The starting design was a nanobody against allophycocyanin alpha chain 2 from Microchaete diplosiphon, modelled with its three CDR loops across a mostly helical surface.

Starting sequence: QVQLQESGGGLVQPGGSLRLSCAASGFTSGFIIDYWVRQAPEKGLEWVSTIIADFGIIYYKDSVKGRFTVSRDNAKNTLYLQMNSLKPEDAAQYYCARTEVDLLRYDLYQYRGQGTQVTVSS

Target sequence: SIITKMILNADAEVRYLTPGELDQINIFVKSSQRRLQLVEALTQSRATIVKQAGKDIFQRFPRLVAPGGNAYGENMTATCLRDMDYYLRLITYSVAAGDTTPIQEIGIVGVRQMYRSLGTPIDAVAESVRAMKNITTSMLSGEDASEVGTYFDYLITNLQ

Predicted structure:
């Protein structure tokens, strides 16, 4: 967490926390009610966000929904839907935590390897997350839109 | 747990029309992807259409665009395939199929009905 990182830095320098560091902890604590309310709002809207993003992505990448004539193979449609829901869930975790650590520790490790082994087009995955970002931030305002957008951007950058 | 049953097949002349039905029963808690697929003698399964009804998404194989139309009756949990301007190459056993996204494995056509035969001959 941000607090643990701050403490480890202070200990490495053999010092007590500074007034600036204490102010950052206070900002994190005071923002907790807003962040929890945002998690609840995103959780309630998750199906709408995935549906709207899915409609956009499947229109732009019709190969995701047209599996070819004669094959039993990987279901790119199902994989895309599951992954969009999964990434939105990671965004809600980052809102709760107030930083990108959940995306780093849960989501990004191994994701590129998984997509390579499954044959999923990585550019379509990144575009699906971008579609969710656009929809989600359009439903939000001010600080909430900015914070959520930052977490989406972090995820998008690390998928490429 | 999901059960799919097709009906509406039959014999029709070239240029004719048929309407197929796919009655679905069973419970799901995730995203559903429905398909129409077909199989002609000595050929593998051929994809015809993908339907993600909750998203309002329907896609067609290029060779059937403009001739085939999918619709859904939500109250009856029934999917329809209206086939117009039928050609001899459309003759096949037609199946509806479904994938439920919440499962650990995403087989392309996880559930499939028994099929209904469409025959096109002069």

The binder's CDR1 lay against target Leu81, CDR2 surrounded target Phe58, and CDR3 covered target Asn75, Ala78 and Arg82. Numbering is sequential along each chain. All structures and binding outcomes were computed, and none was tested experimentally. Each design mutated the best binder so far, called the parent sequence.

## Design 1

Binder Phe31 went to Ile, Phe55 and Ile57 to Leu, and Tyr106 to Asn. Both phenylalanines had touched target Leu81, while Ile57 had met target Phe58 and Tyr106 target Arg82. Predicted binding held about steady, and the parent sequence stayed. In a shifted pose, both leucines contacted target Phe58, perhaps preserving enough nonpolar cover.

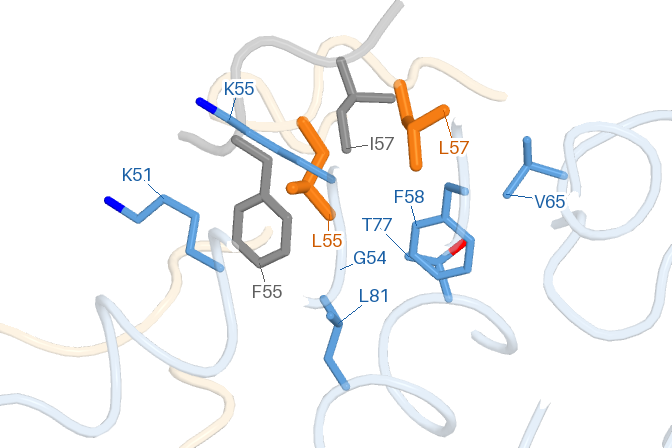
Phe55 to Leu and Ile57 to Leu near target Phe58, with old side chains gray, new ones orange and target residues blue. Dashes in these pictures mark polar contacts in a single prediction; the text goes by what most predictions agree on, which may be fewer bonds.

## Design 2

Binder Phe55 went to Leu, Leu104 to Asp, Tyr106 to Asn and Asp107 to Gln. On the target, Phe58 had supported the phenylalanine and Arg82 had hydrogen-bonded to the tyrosine. Modelling suggested that these mutations hindered recognition, and they were dropped. The pose changed, and the mutated CDR3 residues found no stable partners, a plausible cause.

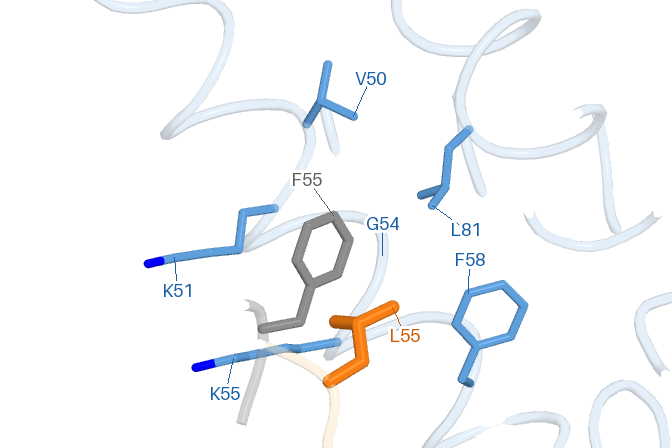
Phe55 to Leu near target Lys55 and Phe58.

## Design 3

Binder Phe55 went to Leu, Tyr106 to His, Asp107 to Ala and Leu108 to Phe. Leu108 had rested against target Pro67, Ala71 and Asn75. This variant was predicted to bind far less strongly than the parent sequence and was discarded. His106 and Phe108 still reached the target, but Leu55 lacked contact with target Phe58, and binder Thr50 lost its hydrogen bond to target Val65. Weaker CDR2 anchoring may have contributed.

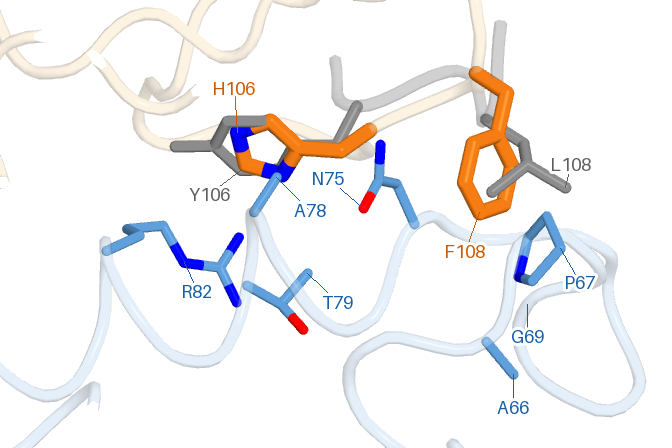
Leu108 to Phe and Tyr106 to His near target Pro67, Asn75 and Arg82.

## Design 4

Binder Ile33 went to Asn, Tyr59 to Val, Tyr106 to Ser and Leu108 to Lys. Ile33 had covered target Thr77, Ala78 and Leu81, and Tyr59 had hydrogen-bonded to the target backbone at Phe58 and Gln59. With these in place, modelled engagement was far worse, so the parent sequence stayed. The pose shifted, Asn33 reached only target Thr77, and Val59, lacking a hydroxyl, lost the backbone bonds. Both losses probably mattered.

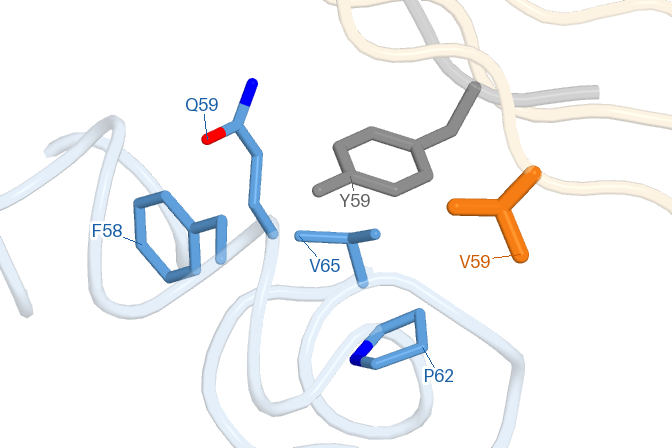
Tyr59 to Val near target Phe58, Gln59, Pro62 and Val65.

## Design 5

Binder Thr99 went to Ile, Leu104 to Asp, Tyr106 to Asn and Leu108 to Tyr. Thr99 and Leu108 had contacted target Asn75, while Leu104 had only grazed target Arg82. Predicted binding improved, and this became the parent sequence.

Asp104 formed a salt bridge with target Arg46, and Asn106 hydrogen-bonded to the backbone of target Arg82. Ile99 and Tyr108 met target Ala78, while binder Leu103 gained target Ala47 and Asp85. Asp104 and Asn106 had found no partners in Design 2, so their value apparently depended on the accompanying residues.

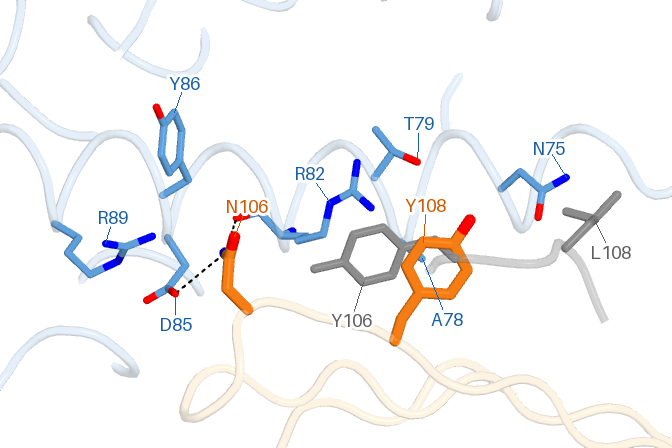
Leu108 to Tyr and Tyr106 to Asn near target Ala78 and Arg82, with the old binder laid onto the new pose.

## Design 6

Binder Phe31 went to Ile, Phe55 to Leu, Asp107 to Ser and Tyr108 to Phe. The original phenylalanines had shared target Lys51 and Leu81, and Tyr108 had touched target Ala78 and Arg82. Modelling suggested little effect on recognition, and nothing was carried forward. Ile31 and Leu55 covered less surface, but Phe108 kept the tyrosine's partners, suggesting that the ring mattered more than the hydroxyl here.

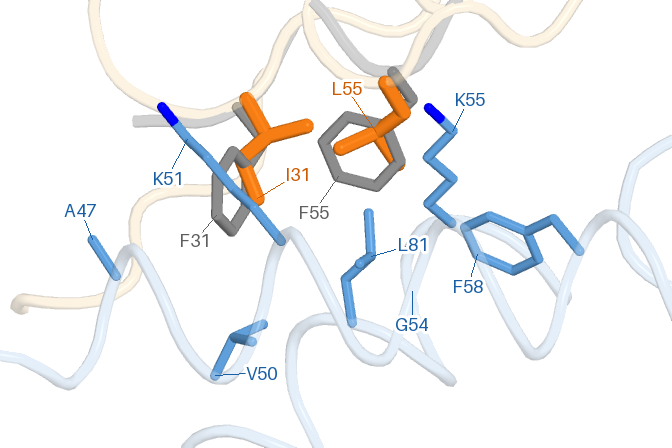
Phe55 to Leu and Phe31 to Ile near target Lys51, Phe58 and Leu81.

## Design 7

Binder Phe55 alone went to Leu. Its ring had spanned target Lys51, Gly54, Lys55, Phe58 and Leu81. The variant was predicted to bind less strongly and was set aside. Leucine retained only the target lysines, so in this background the smaller side chain seemingly fell short of the hydrophobic patch.

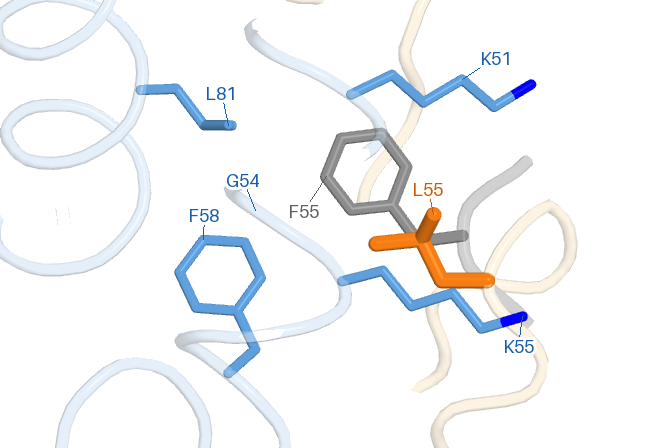
Phe55 to Leu near target Lys51, Lys55, Phe58 and Leu81.

## Design 8

Binder Ile33, which had sat against target Thr77 and Ala78, went to Asn. With this mutation, computed engagement was worse, and isoleucine stayed. Asn33 hydrogen-bonded to target Thr77 but left target Ala78. Burying an amide strips away its water, a cost the new bond probably did not repay.

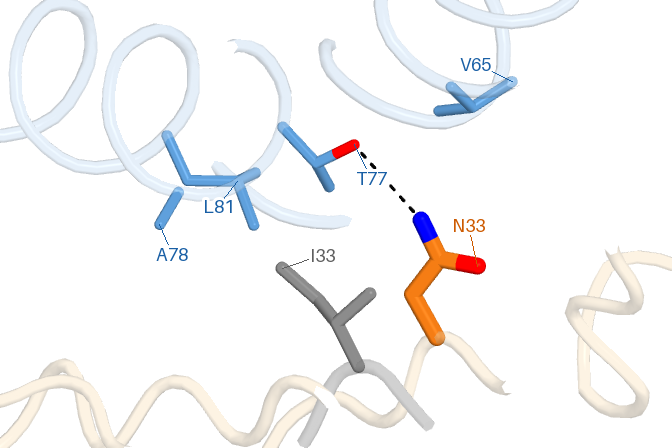
Ile33 to Asn near target Thr77 and Ala78.

## Design 9

Binder Ser29 went to Phe, Phe31 to Ile, Phe55 to Leu and Asp107 to Gln. Ser29 had lacked a stable partner, Asp107 had brushed target Arg82, and both rings had met target Lys51 and Leu81. The predicted verdict was improved binding, giving a new parent sequence.

Ile31 kept target Leu81 and Leu55 kept target Phe58, as in Design 6, hinting that Ile31 helped accommodate Leu55. Phe29 and Gln107 remained largely unengaged, so the contacts did not clearly explain the gain.

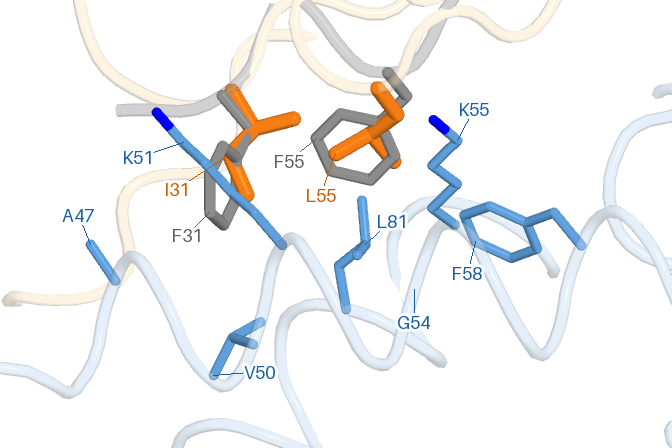
Phe55 to Leu and Phe31 to Ile beside target Lys51, Phe58 and Leu81.

## Design 10

Binder Ile99 went back to Thr, Asn106 to Tyr and Tyr108 to Leu, while the unengaged Tyr109 went to Leu. Ile99 and Tyr108 had shared target Asn75 and Ala78, and Asn106 had bonded to target Arg82. Modelling suggested poorer recognition, and the design was dropped. Thr99 bonded to target Asn75 but left target Ala78, and binder positions 106 and 108 lost their hydrogen bonds to the target backbone, which likely loosened CDR3.

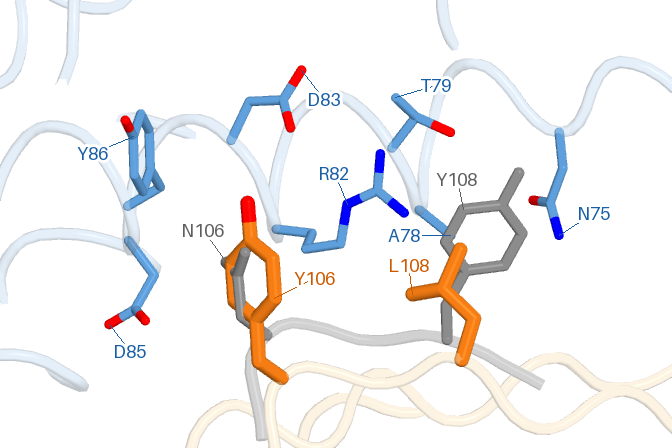
Tyr108 to Leu and Asn106 to Tyr near target Asn75, Arg82 and Tyr86.

## Design 11

Binder Tyr35 went to Gln, Leu55 to Ser, Leu103 to Ile and Tyr108 to Thr. Both tyrosines had hydrogen-bonded to target Asn75, Leu55 had touched target Phe58, and Leu103 target Val50. The variant was expected to bind far less strongly and was discarded. It could not be placed reliably on the target, so lost hydrophobic bulk was only a possible explanation.

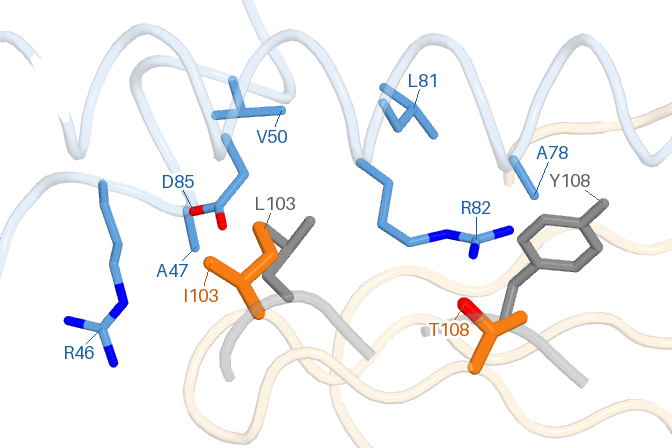
Leu103 to Ile and Tyr108 to Thr, with target Ala47, Val50 and Ala78.

## Design 12

Binder Ile57, a neighbour of target Phe58, went to Leu. With leucine in place, the target was predicted to be engaged about equally well, and the parent sequence stayed. Leu57 added target Lys55 and Gln59, but losses elsewhere, including binder Thr50's hydrogen bond, may have offset this.

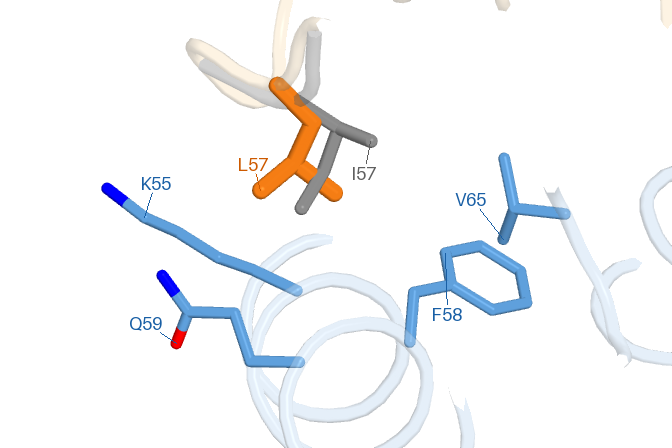
Ile57 to Leu near target Lys55, Phe58 and Gln59.

## Design 13

Binder Tyr35, which had hydrogen-bonded to target Asn75, went to Asn. Predicted binding improved slightly, and the mutation was kept. Asn35 made no lasting contact, but binder Leu55 gained target Gly54 and binder Ile57 gained target Gln59. Removing the ring may have let CDR2 settle closer.

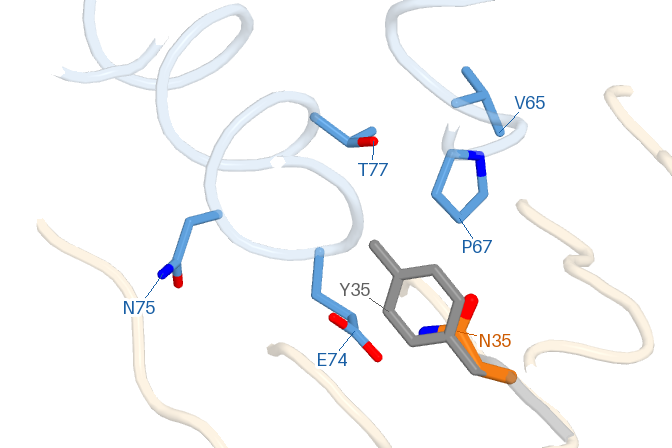
Tyr35 to Asn near target Asn75 and Thr77.

## Design 14

Binder Ile52, Ile57 and Arg105 went to Leu, and Gln110 to Gly. Both isoleucines had contacted target Phe58, while the others had lacked stable partners. Modelling suggested essentially unchanged recognition, so the parent sequence stayed. Leu52 and Leu57 still met target Phe58, which apparently accepted either aliphatic shape.

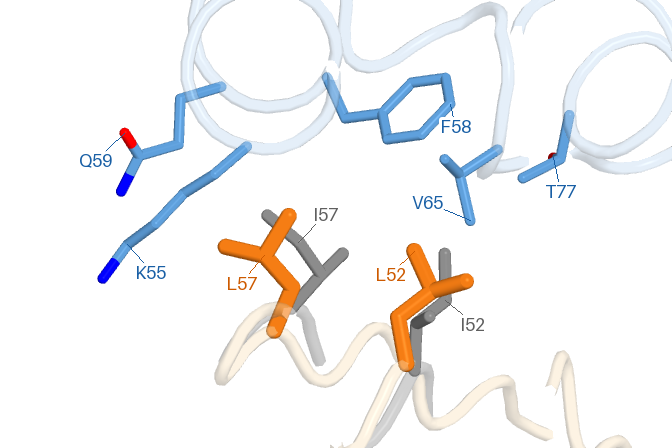
Ile57 to Leu and Ile52 to Leu near target Phe58 and Thr77.

## What the predictions favored

Design 13 was the best overall, combining its mutation with those of Designs 5 and 9. Its interface was confidently modelled, and its predicted binding was far better than the start's.

Final sequence: QVQLQESGGGLVQPGGSLRLSCAASGFTFGIIIDNWVRQAPEKGLEWVSTIIADLGIIYYKDSVKGRFTVSRDNAKNTLYLQMNSLKPEDAAQYYCARIEVDLDRNQYYQYRGQGTQVTVSS

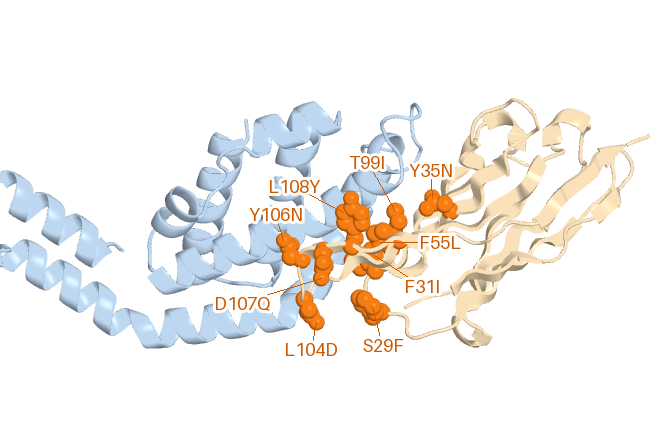
The final complex, with the target pale blue, the binder pale orange and side chains differing from the start as orange spheres.

The predictions favored nonpolar cover over target Phe58, Ala78 and Leu81, supplied by binder Ile31, Ile33, Ile52, Leu55, Ile57, Ile99 and Val101. Beside these, binder Trp47 covered target Ala66 and Pro67, and binder Tyr59 bonded to the target backbone. The preferred CDR3 came as a set, with Leu103 against target Ala47, acidic Asp104 facing target Arg46, and polar Asn106 and an aromatic residue at 108 against target Arg82.

They disfavored asparagine at binder position 33, leucine at 55 without Ile31, and combinations that removed Tyr59, undid the CDR3 set or replaced bulky interface residues with small polar ones.